A nanobody against a PemK-like, MazF-like toxin

The starting design is a nanobody whose three binding loops meet a proline-rich surface on a PemK-like, MazF-like toxin from Lewinellaceae.

Target: MPPFTSTFNRYYVYALRPEVPLPFEFVCCLSSTELQPRYRVDNVTFAPLIPGGPYADNDPFRVPLDPVPGNNGLRITRRMYVAVDALQTIKKDVFLPSSLGRVSATEEREIREKLAAWLGLLPVGDSDRDRSIDTLAAKE

Starting nanobody: EVQLQASGGGLVQAGGSLRLSCAASRSIRYIDFNGWYRQAPGKQRELVASIRSAGRTYYPDSVKGRFAISRDNAENTVYLQMNSLKPEDTAVYYCNTKTLYGGDFWGQGTQVTVSS

A model of the two together, with the target as the first chain:
Amino acid sequence: MPPFTSTFNRYYVYALRPEVPLPFEFVCCLSSTELQPRYRVDNVTFAPLIPGGPYADNDPFRVPLDPVPGNNGLRITRRMYVAVDALQTIKKDVFLPSSLGRVSATEEREIREKLAAWLGLLPVGDSDRDRSIDTLAAKE
Amino acid sequence: EVQLQASGGGLVQAGGSLRLSCAASRSIRYIDFNGWYRQAPGKQRELVASIRSAGRTYYPDSVKGRFAISRDNAENTVYLQMNSLKPEDTAVYYCNTKTLYGGDFWGQGTQVTVSS
């Protein structure tokens, strides 16, 4: 019988089970919340969190997450950074099923922007923009 | 190239203690896992301690309360304190460092032999 797997919510932070020897402790789920139960997905795509340091503040592919106390907060103990350039997909069962909470709207926006830049994704909703003008002046 | 050097093994009587060290030849960036594994002849390698860069540790039940892992970032060294040693702790002990971008470094091992 296939097991029923929990839905991991996009932009929620999850912790790796302590016994799993992978090189990260916390992850930010990037998988679609809606598609997982629809297709009975048992894996998750995520960006890992790393601890802070002077280089993380200046890295264009790091997004700072700050602790937010309380049941509706983000229950990390210190500032950590989402590494949008280190995406991985693995089975959900290596993670504890309860999340530590959700990133803020500002943090989500920054994750989306840096992830789109890393992956070469185009902005949505700009049907009238002429891309040729962007290359015309300053770079030629 | 990064090299890990495990040391501190030896022969010890049951109930005794040893402290293993794992020194890196240079600083390693983006470490988020340091582990000690052991392997006895004819058995599979098993994780006996790990520490994350944020300080969280893990031990399986077989060694919990007897083993303690620690990390000294200034010296690029990870330690395993082993107390109340038993003959079943006899094994080659290997240190391991994993990094965010796929680095996976192993020491050559140090023999621990616990006599009754």

Numbering is sequential along each chain, not by antibody convention. CDR1 and CDR2 lie along the target's Pro18 to Glu25 stretch, while CDR3 reaches Pro48, Ile50, Arg62 and Asp85. Every structure and effect on binding here comes from computation, not experiment. Each step changes the nanobody and is compared with the best design so far.

The first step combines Phe33→Trp in CDR1 with Leu100→Val in CDR3. Phe33 rests on target Pro21, and Leu100 on target Pro48, Ile50 and Ala86. The variant shows a large predicted loss in affinity. No reliable pose emerges; the larger ring may crowd its site, or valine may fall short.

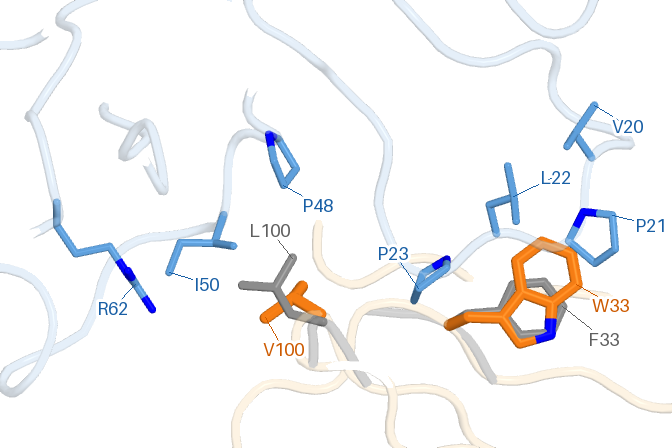
Phe33→Trp and Leu100→Val overlaid on the earlier pose near target Pro21 and Ile50, with old side chains gray, new ones orange and target residues blue. Dashes in these pictures mark polar contacts in a single prediction; a bond that most other predictions lack is treated as absent in the text.

Next come Arg52→Gly and Ser53→Gly in CDR2. Arg52 hydrogen-bonds to the target backbone at Val20, Leu22 and Phe24 and leans on Glu25; Ser53 touches target Pro51. The target is expected to find this a far looser partner. Its placement is uncertain, plausibly because glycines remove side-chain contacts and slacken the loop.

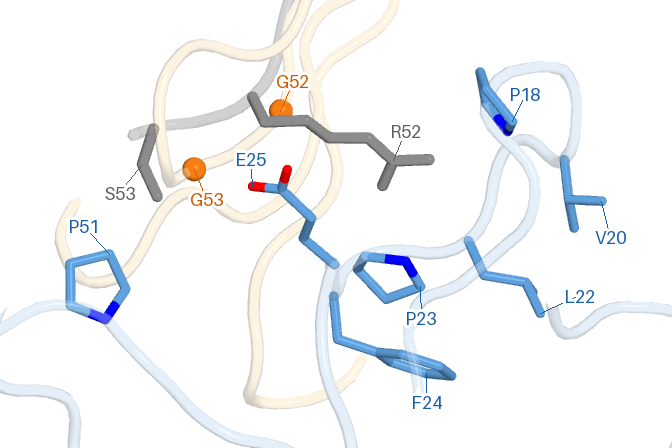
Arg52→Gly and Ser53→Gly overlaid on the earlier pose near target Leu22 and Pro51.

Asp32→Ser is then paired with Arg52→Thr. Asp32, in CDR1, lies against target Pro23 and Phe24 and bonds to the Glu25 backbone, beside Arg52's site. Together the changes severely impair predicted binding. The pose is unresolved, and both replacements may be too short to reach the target.

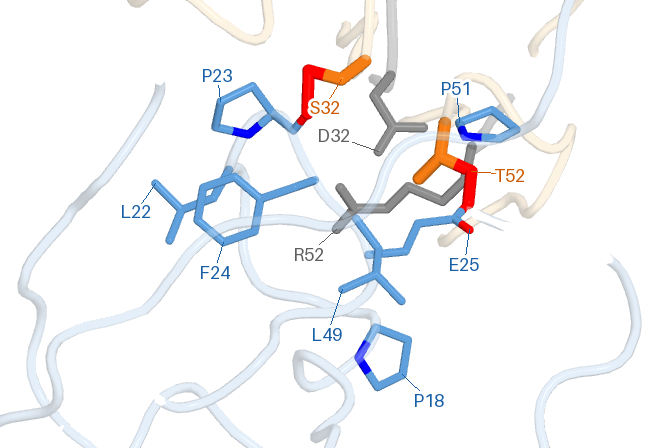
Asp32→Ser and Arg52→Thr near target Pro23 and Glu25.

Asp32→Ala and Phe33→Trp alter the neighbors covering target Pro21 and Pro23. The modelled hold is much looser, with no dependable pose. Alanine cannot make a side-chain hydrogen bond, though tryptophan's bulk could equally be responsible.

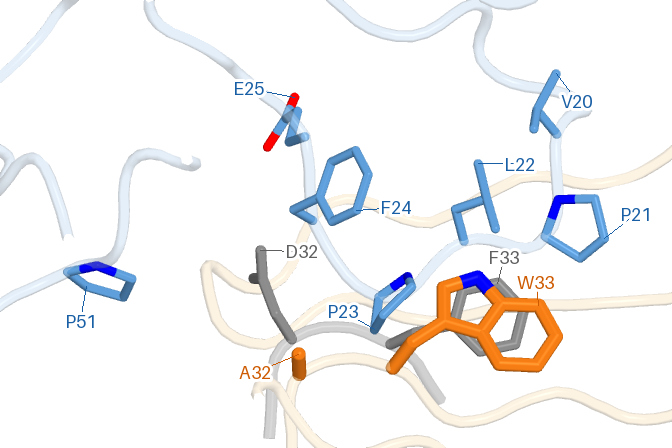
Asp32→Ala and Phe33→Trp near target Pro21 and Pro23.

Ile31→Val alters a CDR1 residue without steady target contact, while Arg52→Thr again replaces the backbone-binding arginine. Predicted affinity moves sharply downward. No trustworthy pose results, and suspicion falls mainly on position 52, the one that engages the target.

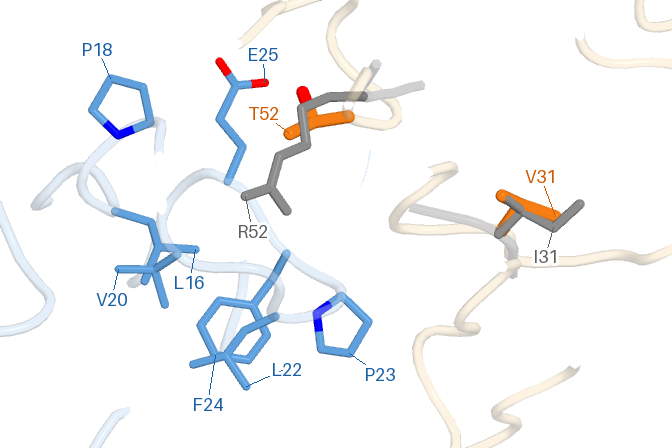
Ile31→Val and Arg52→Thr overlaid on the earlier pose near target Leu22 and Phe24.

Tyr30→Phe removes a hydroxyl from a CDR1 residue that grazes target Arg62, and Arg52→Ile replaces the arginine beside target Glu25. The computed result is a large loss in affinity. The pose is uncertain; isoleucine may lack the reach and hydrogen-bond donor this site seems to favor.

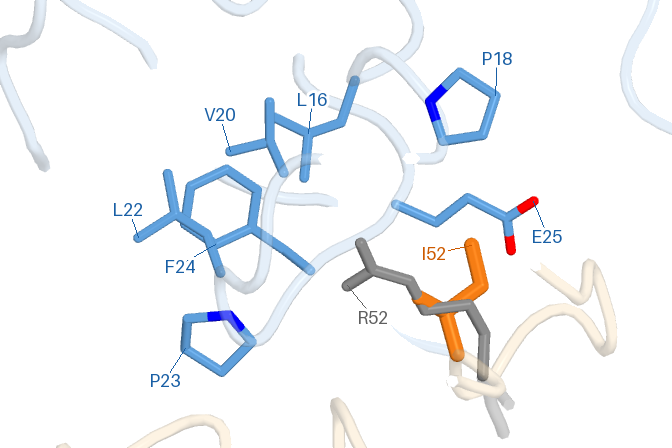
Arg52→Ile overlaid on the earlier pose near target Leu22 and Glu25.

Tyr58→Ser and Tyr101→Thr follow. CDR2's Tyr58 covers target Pro18 and Glu19, while CDR3's Tyr101 hydrogen-bonds to target Arg62 and Asp85. The nanobody is predicted to become a much looser partner and finds no clear pose. Short hydroxyl side chains probably cannot replace tyrosine's surface and reach.

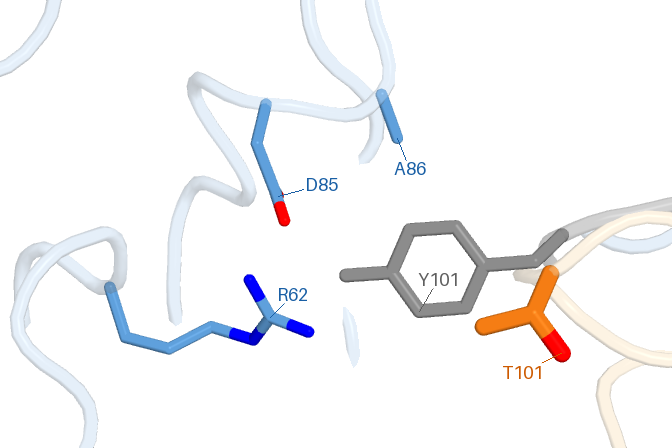
Tyr101→Thr overlaid on the earlier pose near target Arg62 and Asp85.

Tyr30→Phe returns with Phe33→Leu, altering the rings near target Arg62 and Pro21, respectively. The pair greatly impairs modelled binding and leaves the pose in doubt. Prolines pack well against aromatic faces, which leucine lacks, but the missing hydroxyl may also matter.

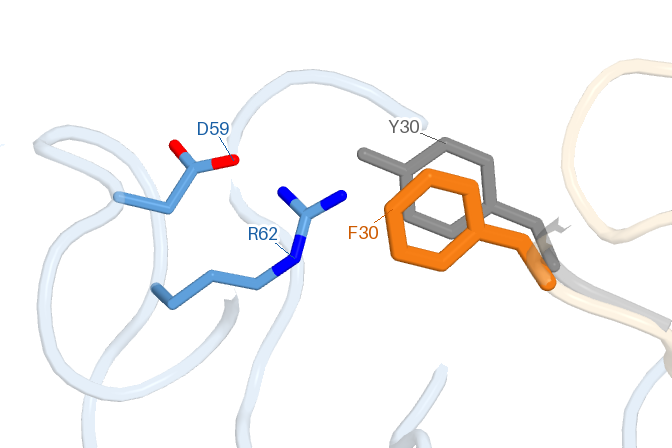
Tyr30→Phe overlaid on the earlier pose near target Asp59 and Arg62.

In CDR3, Thr99→Ile alters a residue that brushes target Pro23, and Leu100→Met the one beside target Pro48, Ile50 and Ala86. The predicted hold is about as firm as before. Ile99 remains marginal. Met100 keeps Pro48 and Ile50 and exchanges Ala86 for Pro23 and Phe24, while the binder's Arg56 picks up target Pro18. A flexible hydrophobic chain seems an adequate substitute, but neither change is kept.

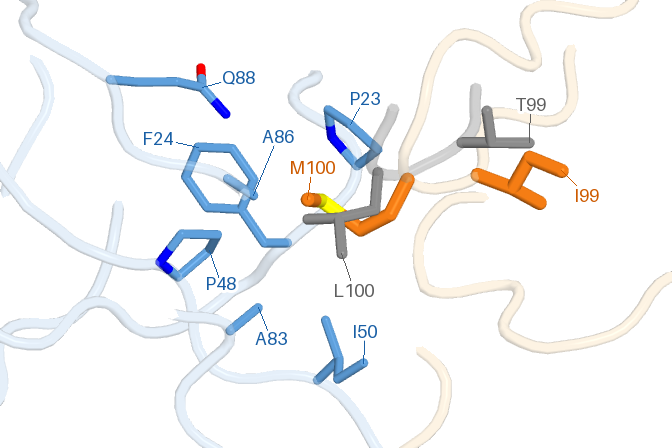
Thr99→Ile and Leu100→Met near target Pro23, Pro48 and Ile50.

Tyr30→Phe, near target Arg62, now accompanies Leu100→Ser at the Pro48 and Ile50 patch. Computed affinity falls steeply, without a credible pose. Small, polar serine likely suits this nonpolar patch poorly, although Tyr30→Phe cannot be excluded.

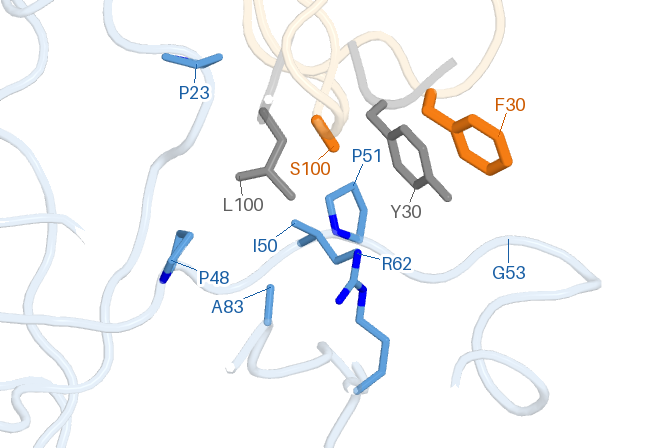
Tyr30→Phe and Leu100→Ser near target Arg62, Pro48 and Ile50.

Phe33→Tyr alone adds a hydroxyl to the ring on target Pro21. Predicted affinity is essentially unchanged. Tyr33 also reaches target Leu22 and Pro23, while the binder's Asp32 loses target Phe24. These shifts may offset each other, and the starting design remains the best so far.

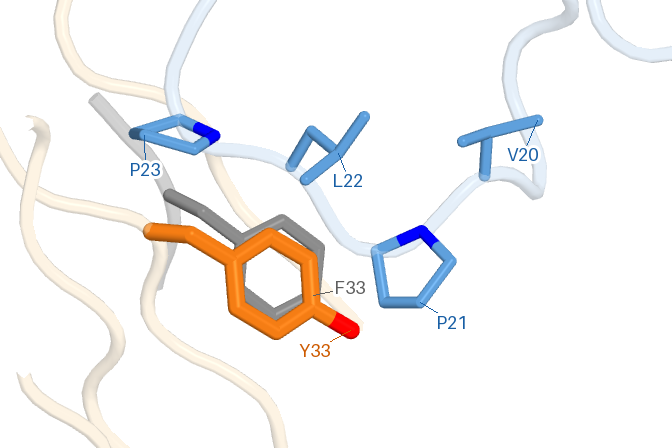
Phe33→Tyr near target Pro21, Leu22 and Pro23.

Arg29→Lys and Asp32→Asn alter CDR1, where Arg29 skims target Tyr55 and Asp32 meets target Pro23, Phe24 and Glu25. The target is expected to find this a tighter partner. Lys29 and Tyr30 now rest on Tyr55, and Asn32 packs against Pro23 and bonds to its backbone. Phe33 gains target Leu22 and Pro23, while Lys98 leaves target Pro21. Unlike aspartate, asparagine can donate to a backbone carbonyl and carries no charge near Glu25, which may help. Both changes are carried forward, their separate effects unknown.

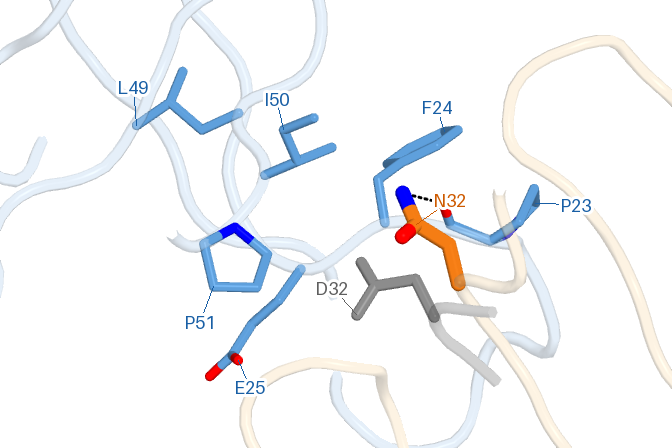
Asp32→Asn near target Pro23, Phe24 and Glu25.

Ser53→Phe and Lys98→Arg enlarge residues touching target Pro51 and, in the current design, Pro23, respectively. The changes impair predicted binding. Phe53 adds target Met80 and Arg98 bonds to the target's Pro21 backbone, so the contacts do not explain the decline.

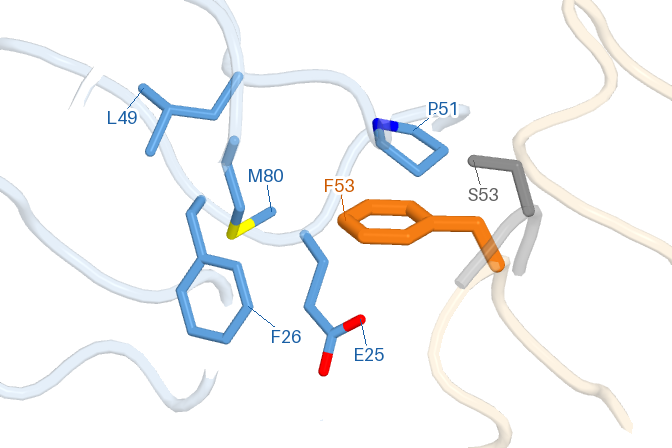
Ser53→Phe near target Pro51 and Met80.

In CDR2, Ala54→Phe alters a residue touching target Pro51, and Arg56→Ser one that forms a salt bridge with target Glu25. The modelled hold is firmer. Phe54 nestles among target Glu25, Phe26, Leu49, Ile50, Pro51, Arg78 and Met80, with a backbone hydrogen bond to Glu25, to which Ser56 also bonds. Filling this largely hydrophobic site plausibly drives the gain, though neither change is tested alone. Both are kept.

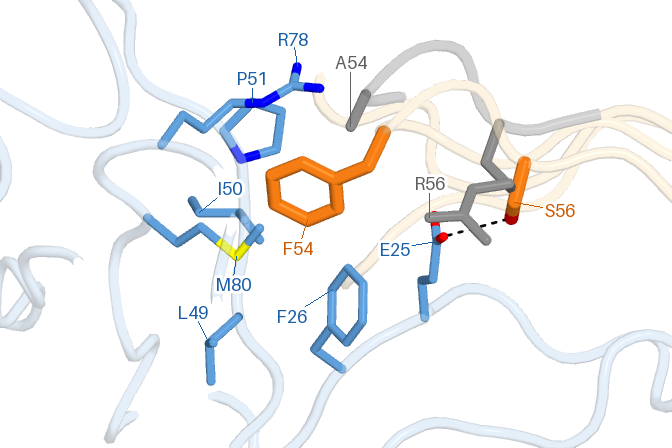
Ala54→Phe and Arg56→Ser near target Glu25, Phe26 and Met80.

Ser56→Arg and Tyr58→Asn replace the serine bonded to target Glu25 and the ring over target Pro18 and Glu19. Predicted affinity moves downward. Arg56 touches Glu25 without restoring the salt bridge, and Asn58 contacts Pro18 and bonds to its backbone but loses Glu19. Losing either the serine's bond or the aromatic cover could account for this.

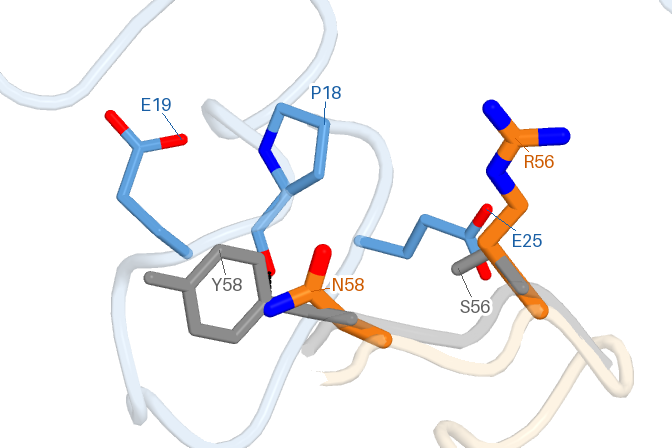
Ser56→Arg and Tyr58→Asn near target Pro18, Glu19 and Glu25.

Arg52→Trp alone replaces an arginine that now rests on target Leu16 and Glu25, without its original backbone bonds. The variant shows a predicted gain in affinity and is kept. Trp52 retains both contacts, adds target Pro18 and bonds to the target's Leu22 backbone, although Phe33 loses Leu22. Tryptophan apparently supplies reach and a hydrogen-bond donor, as arginine does, with a broader packing face.

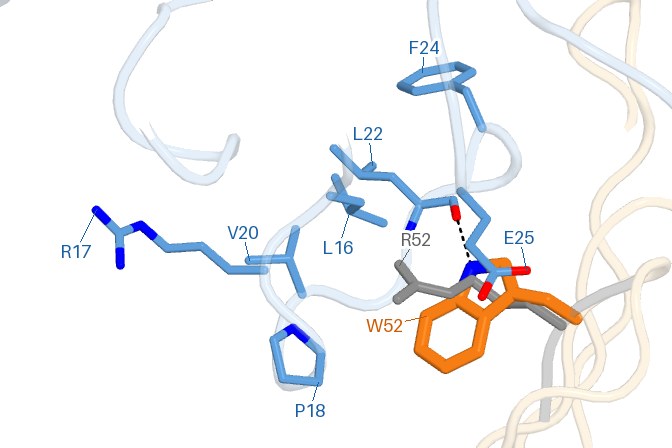
Arg52→Trp near target Leu16, Pro18, Leu22 and Glu25.

The best design overall carries Arg29→Lys, Asp32→Asn, Arg52→Trp, Ala54→Phe and Arg56→Ser. It is predicted to bind far better than the start, with a confidently modelled interface.

Final nanobody: EVQLQASGGGLVQAGGSLRLSCAASRSIKYINFNGWYRQAPGKQRELVASIWSFGSTYYPDSVKGRFAISRDNAENTVYLQMNSLKPEDTAVYYCNTKTLYGGDFWGQGTQVTVSS

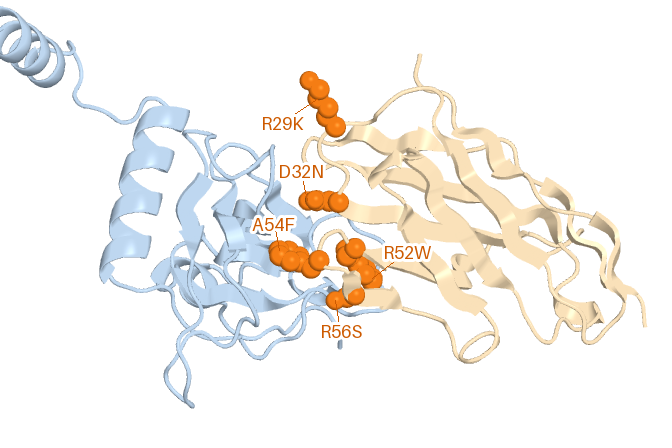
The final complex, with the target pale blue, the binder pale orange and changed side chains as orange spheres.

Against this target, the predictions favor aromatic rings on prolines and nonpolar patches, supported by well-placed hydrogen bonds. Binder position 52 favors a large side chain with a donor, tryptophan above arginine. Phe54 fills the site around target Phe26 and Met80, phenylalanine or tyrosine at 33 covers target Pro21, and Tyr58 covers target Pro18. Leucine or methionine at 100 suits target Pro48 and Ile50, while Tyr101 reaches target Arg62 and Asp85. Neutral Asn32 and Ser56 serve near target Pro23 and Glu25, and Lys29 and Tyr30 meet target Tyr55.

The predictions discourage shortening the side chains at 32, 52, 58, 100 or 101, replacing Phe33 with leucine or tryptophan, and enlarging 53 and 98 together. These warnings all rest on paired changes, so the share of each position remains uncertain.